The target was the swarming motility protein YbiA from Pirellulaceae, possibly a single domain of it, with this sequence: MPCVAPSPVCAQLFPAAEDQILIRRVAEPGGWLSNMSPHPIVYEGLKWWHAEALFQALRLAPDDEAREAVREPRSPMMAKMIAKRFRTRHVVAPLSEADVENMRLCLALKLDAHADLRGKLIASGERLLVEDCSARGRRVNNLFWGAVRVQDEDCPLGYAWEGRNMLGRLWKEERAMLQTLIS

The starting design was a minibinder of 68 residues: MTEEEQRKVIVKIIRELMKEGLTDEDEIYKRVEKRLEERDDYKFFEYWFTEPHLQRMVRRMVRYLLEA

The site lay on a helical face of the target, where the nonpolar A108, M177, L178 and L181 sat alongside T180 and the charged D112, R118 and E174. The binder's fourth helix laid M57, M61, Y64 and L65 against the nonpolar surface, while its R60, R63 and E67 formed salt bridges. From the binder's first helix, V11 and R15 reached the target near L181. Every structure and binding effect described here was computed, not measured. Each design was made from, and compared with, the best so far, called the parent sequence.

K30D was predicted to make binding much weaker. K30, in the binder's second helix, had no lasting contact with the target, yet the aspartate variant could not be placed reliably in a complex. The contacts did not explain this. Reversing the charge may have disturbed the binder's own fold or its overall electrostatics.

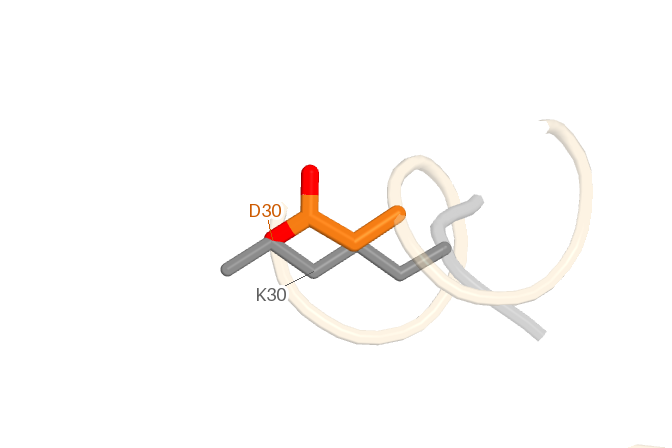
K30D is shown with the old side chain in gray and the new in orange; target residues, blue in these close-ups, are too distant to appear. Dashes in these pictures mark polar contacts in a single prediction; some don't hold up in repeat predictions, and the text doesn't count them.

Consider R60H, which sharply worsened predicted binding. The binder's R60 had rested against the target's A108 and formed salt bridges with D112 and E174. With histidine, no dependable binding mode emerged. Shorter and mostly uncharged at neutral pH, histidine presumably could not serve these acidic groups as arginine had.

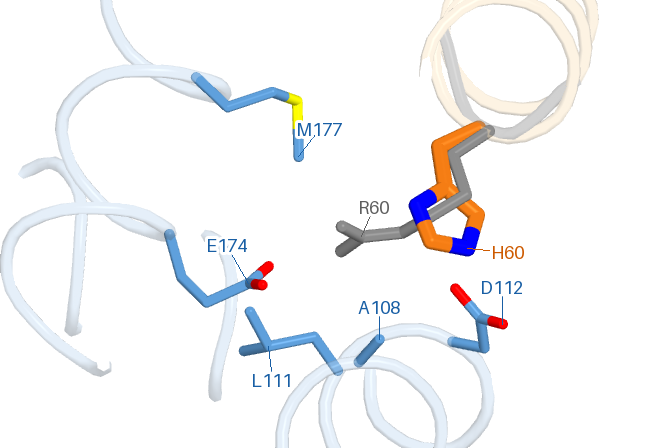
R60H is shown with the variant laid onto the earlier design's pose, near target residues A108, D112 and E174.

E67W on the binder left predicted binding level with the parent sequence. The salt bridge to the target's R118 gave way to contact between tryptophan and D112, and the binder's Y64 lost its packing against D112. Elsewhere, the binder's R7 met T180, and its R56 paired with E101 while approaching the like-charged R104. Gains and losses may have cancelled, and E67 was retained.

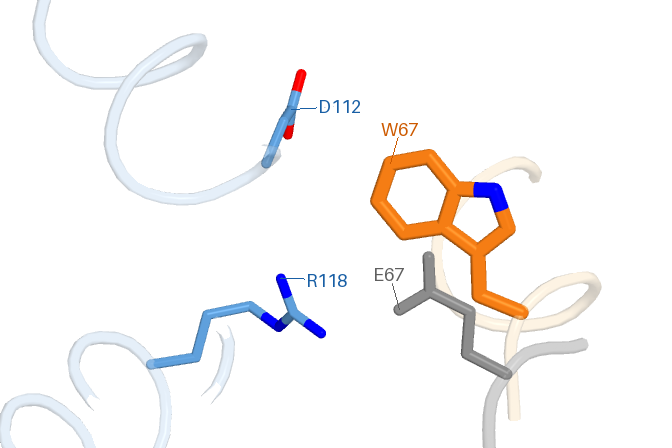
E67W is shown beside target residues D112 and R118.

K8Y was, by prediction, a poorer binder. K8, in the binder's first helix, had only grazed the target's T180, and tyrosine merely brushed T180 and S183. The ring found no surface to settle against, although such marginal contacts did not clearly account for the decline.

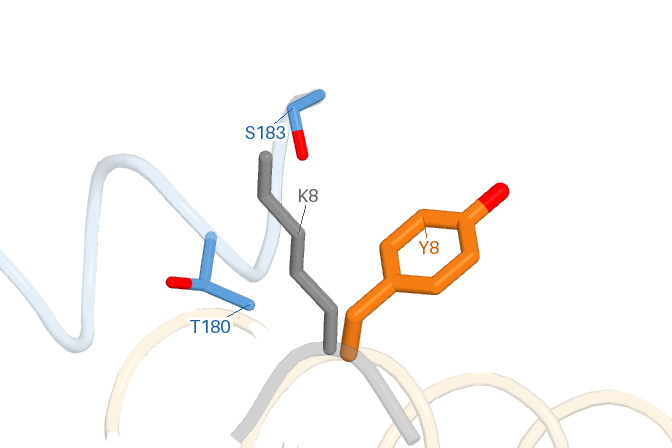
K8Y is shown beside target residues T180 and S183.

M61H made binding far weaker in the prediction. The binder's M61 had nestled against the target's M177 and L181, and the histidine variant yielded no trustworthy complex. A flexible, nonpolar chain can mould itself to such neighbors, whereas a rigid, polar ring would probably be buried there without hydrogen-bond partners.

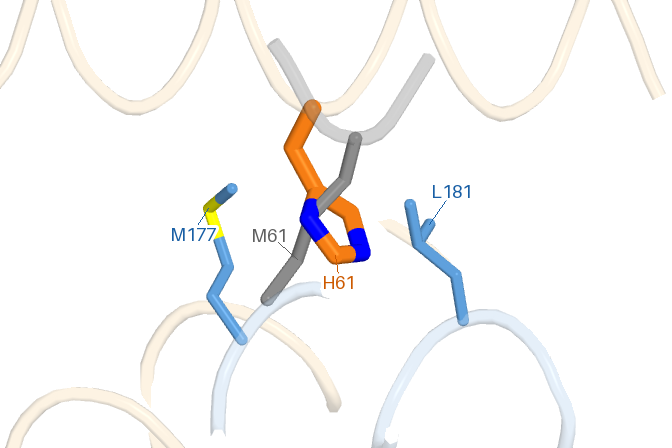
M61H is shown with target residues M177 and L181.

The next design carried R60I, which greatly worsened modelled binding. Isoleucine might have covered the target's A108, but it offered no charge to D112 or E174, and the binder's placement became uncertain. Together with the histidine result, this suggested that the position needed arginine's reach and positive charge.

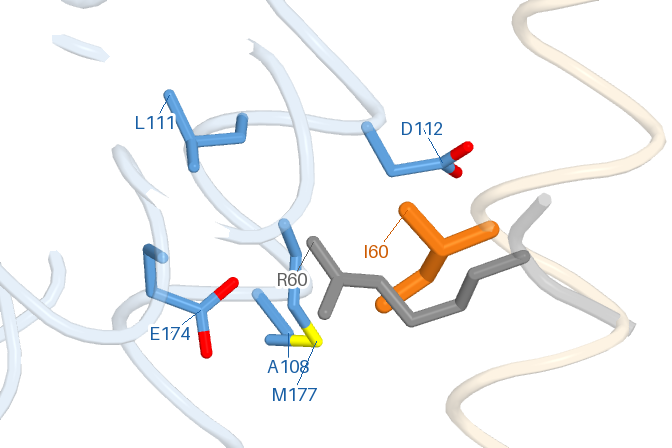
R60I is shown with target residues A108, D112 and E174.

With Y64H on the binder, predicted binding fell far below that of the parent sequence. Y64 had hydrogen-bonded to the target's D112 while lying against D112, R118, M177, L178 and L181. The histidine variant had no well-defined bound arrangement. Its smaller, more polar ring probably could not both cover the nonpolar surface and reach the aspartate.

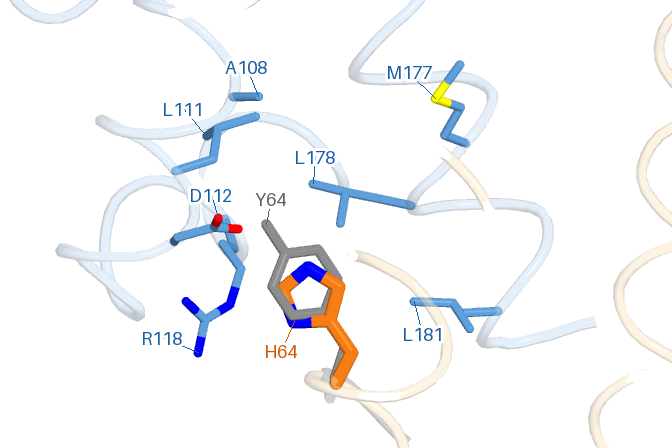
Y64H is shown among target residues D112, R118, M177, L178 and L181.

Y64A was likewise computed to be a much poorer binder, again without a reliable complex. Alanine suits a helix well, so the likelier cause was the missing side chain. A methyl group could neither fill the space beside the target's M177, L178 and L181 nor donate a hydrogen bond to D112.

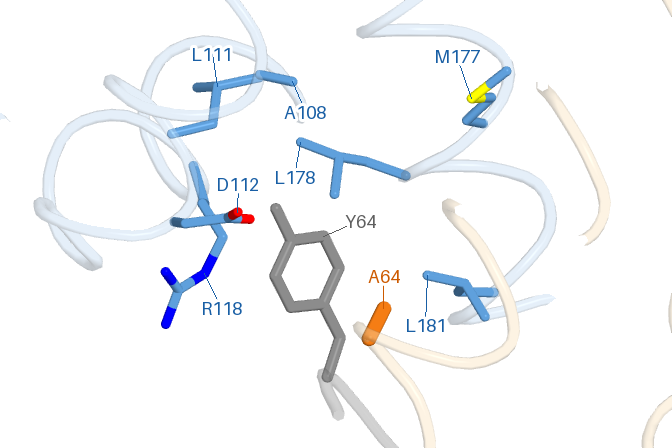
Y64A is shown among target residues D112, R118, M177, L178 and L181.

R63E was predicted to make binding weaker. The binder's R63 had formed a salt bridge with the target's D112, whereas glutamate held no persistent contact, and the neighboring Y64 lost its contact with M177. An acid facing an acidic part of the target would be expected to turn away from it.

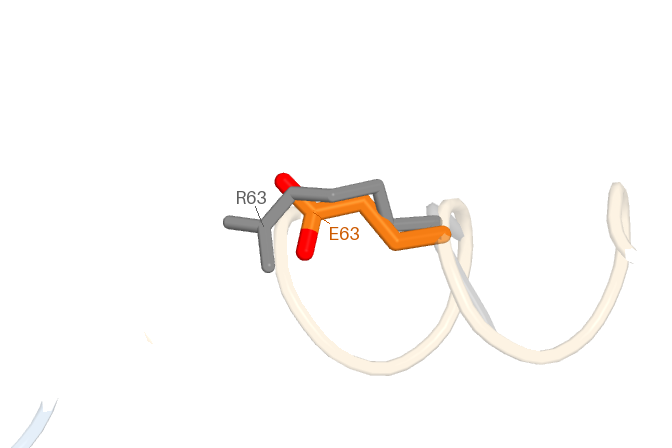
R63E is shown with the old binder laid onto the new pose, and no target residue near enough to draw.

Consider next R7F, which improved predicted binding. R7, in the binder's first helix, had only skimmed the target's A176 and M177, but phenylalanine settled against M177 and T180. The binder's H53 also gained a hydrogen bond to E101, while its V11 lost contact with T180 and L181. A flat, nonpolar ring plausibly suited this uncharged surface better than a mobile cation. The R7F design became the parent sequence.

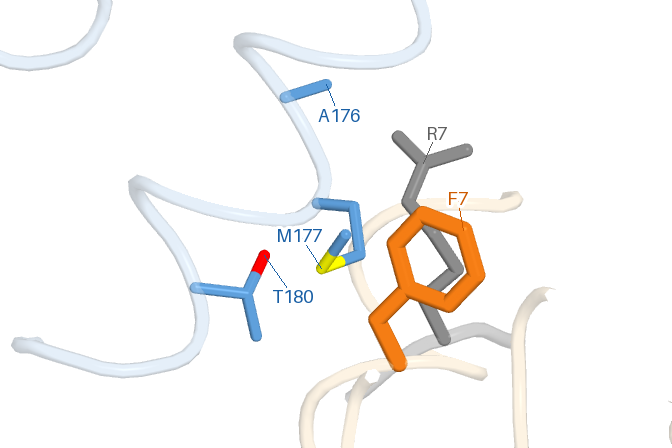
R7F is shown with target residues A176, M177 and T180.

Y64V on the binder sent modelled binding far below that of the new parent sequence, and no convincing complex was found. Valine was nonpolar, but short, branched close to the backbone and unable to hydrogen-bond with the target's D112. Hydrophobic character alone apparently could not replace the tyrosine.

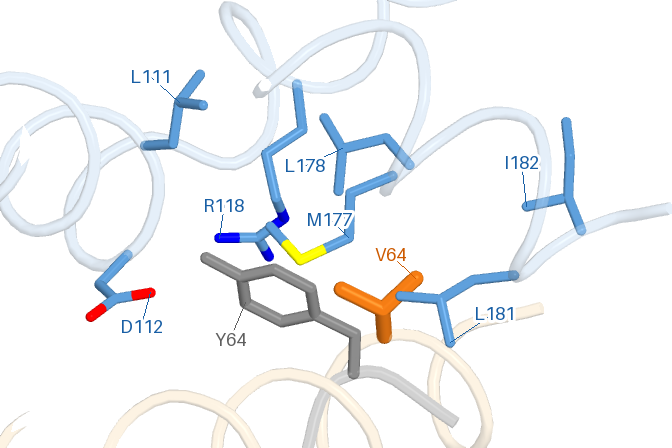
Y64V is shown among target residues D112, R118, M177, L178 and L181.

R63L came out of the calculation as a far poorer binder. Leucine still touched the target's D112 but could not form a salt bridge. The binder's V11 regained L181, while its H53 lost packing against E101. Glutamate and leucine had each removed the positive charge facing D112, the likely common cause, and leucine also put a nonpolar group against a carboxylate that favors water or a polar partner.

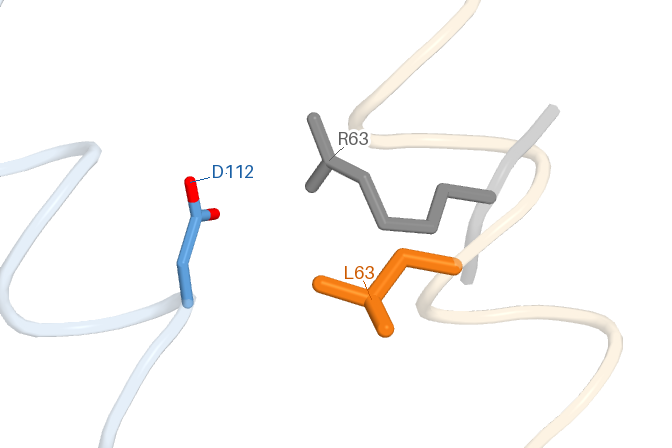
R63L is shown beside target residue D112.

E3Q was predicted to make binding much stronger. E3, near the start of the binder's first helix, had no stable contact, whereas glutamine lay against the target's E173 and hydrogen-bonded to it. Along the same helix, K8 gained contact with T180, and V11 with T180 and L181. Exchanging a carboxylate for an amide of similar size probably turned repulsion into attraction and let the helix seat more closely. E3Q+R7F became the parent sequence.

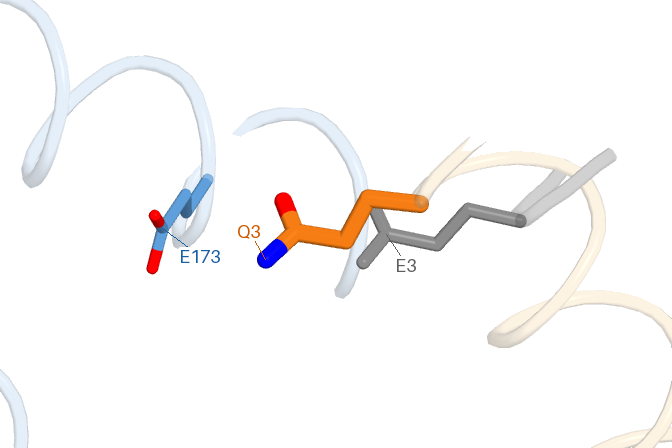
E3Q is shown beside target residue E173.

Then came F7M, which markedly worsened computed binding. In the parent sequence, the binder's F7 covered the target's A176, M177 and T180. Methionine kept M177 but shifted toward E173, and the binder's Q3 lost its hydrogen bond to that residue. Since arginine had also done less well here, the broad, rigid ring seemed to matter, perhaps partly by holding Q3 in position.

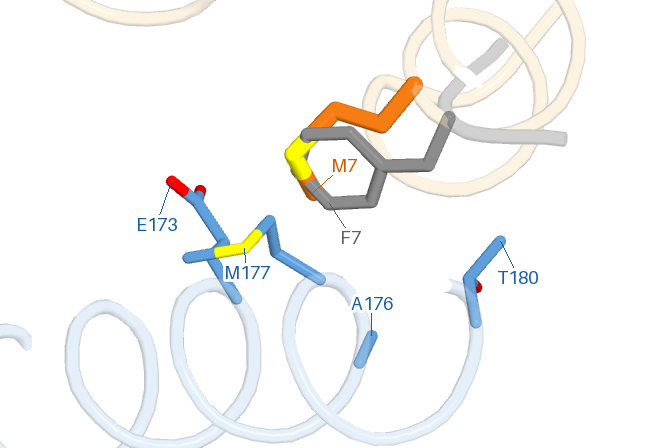
F7M is shown with target residues E173, A176, M177 and T180.

Y64W on the binder put predicted binding far below that of the parent sequence. Tryptophan stayed against the target's R118, M177 and L181 and added packing with L111 and D112, but it lost L178 and the hydrogen bond to D112. Smaller and larger replacements had now all fared badly, which suggested that the site rewarded tyrosine's particular shape and the placement of its hydroxyl.

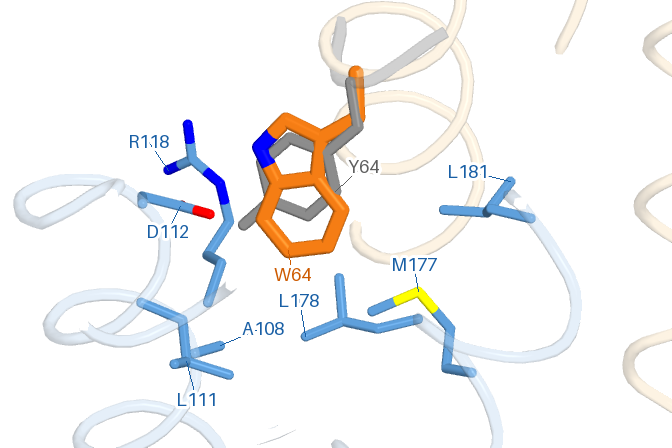
Y64W is shown among target residues L111, D112, R118, M177, L178 and L181.

P52I was modelled as a poorer binder. Neither proline nor isoleucine kept contact with the target from this loop just before the binder's fourth helix, yet the binder's Q3 lost its hydrogen bond to E173. Any effect was presumably indirect, perhaps because proline's restricted backbone had helped to set the arrangement of the helices.

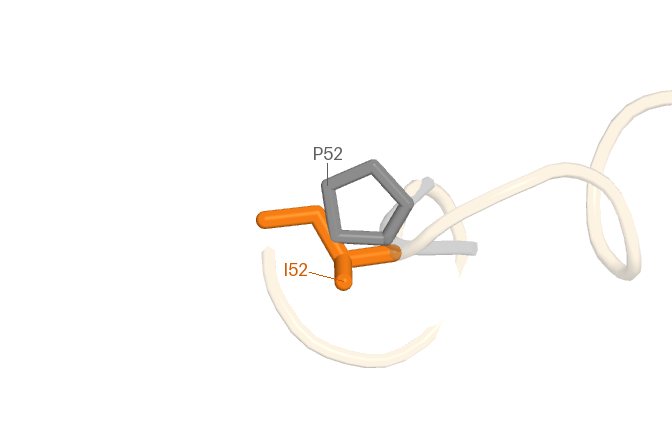
P52I is shown with no target residue close enough to be drawn.

E4K made essentially no difference to predicted binding. The binder's E4 had made only glancing contact with the target's T180, while lysine formed a salt bridge with E126 and lay against A176. Ion pairs at the rim of an interface compete with water and cost side-chain freedom, which may explain why these contacts brought no clear gain. The substitution was not carried forward.

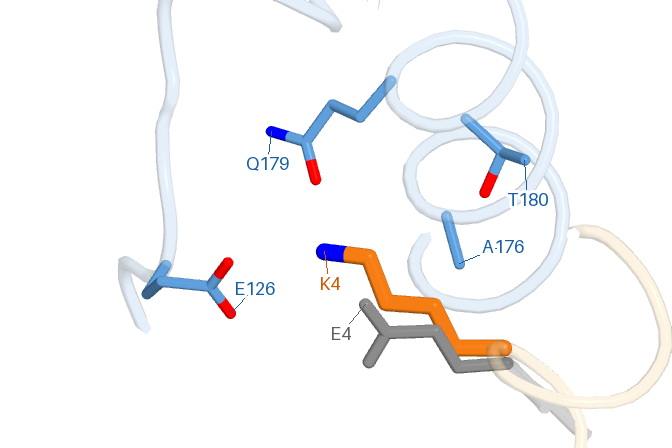
E4K is shown with target residues E126, A176 and T180.

Consider H53K, which left predicted binding about where it was. H53, in the binder's fourth helix, had hydrogen-bonded to the target's E101. Lysine lay against the same glutamate without forming a salt bridge, so its charge apparently added little. The parent sequence kept its histidine.

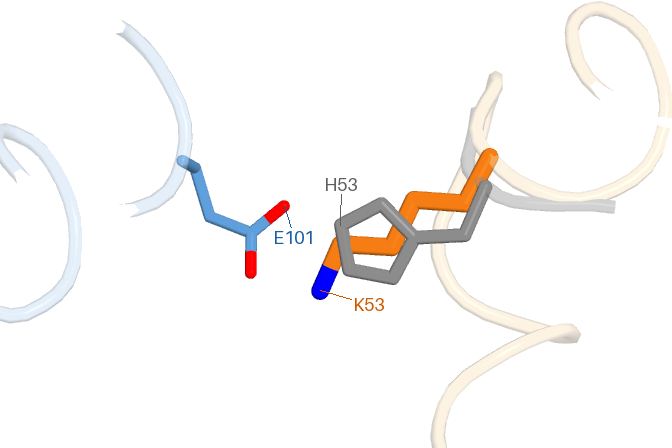
H53K is shown beside target residue E101.

The best design overall was E3Q+R7F, which had a confidently modelled interface and was predicted to bind far better than the start. Its sequence was: MTQEEQFKVIVKIIRELMKEGLTDEDEIYKRVEKRLEERDDYKFFEYWFTEPHLQRMVRRMVRYLLEA

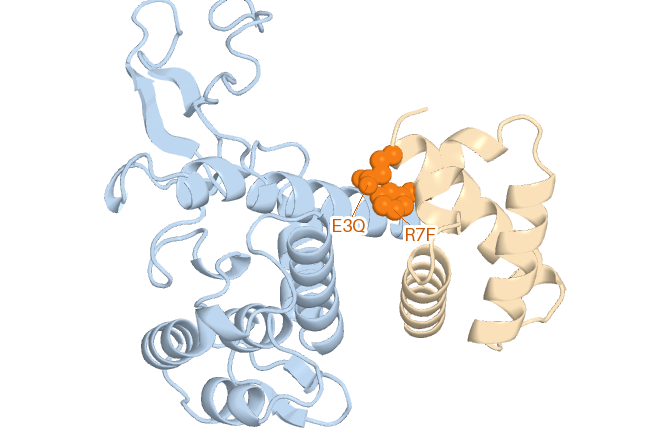
The whole final complex is shown with the target in pale blue, the binder in pale orange and the side chains changed by E3Q+R7F as orange spheres.

The predictions favored a binder that preserved the center of its fourth helix. Position 64 needed tyrosine, covering the target's M177, L178 and L181 while hydrogen-bonding to D112. Position 61 favored nonpolar methionine against M177 and L181. Positions 60 and 63 favored arginine, the former facing D112 and E174 and the latter D112. The binder's V11, R15, M57 and L65 also met the target, as did Y47 at E101 in the final complex, but none was varied.

The predicted gains came from the first helix, with an aromatic ring at position 7 over the target's A176, M177 and T180, and a neutral hydrogen-bond donor at position 3 facing E173. Binder positions 4, 53 and 67 tolerated the substitutions tried, without benefit. The calculations argued against an acid near the target's D112 or E173, removal of the charge at 60 or 63, a polar ring at 61, methionine at 7, tyrosine at 8 and every tested replacement of Y64. They also favored leaving the binder's K30 and P52 alone, although neither held a contact with the target.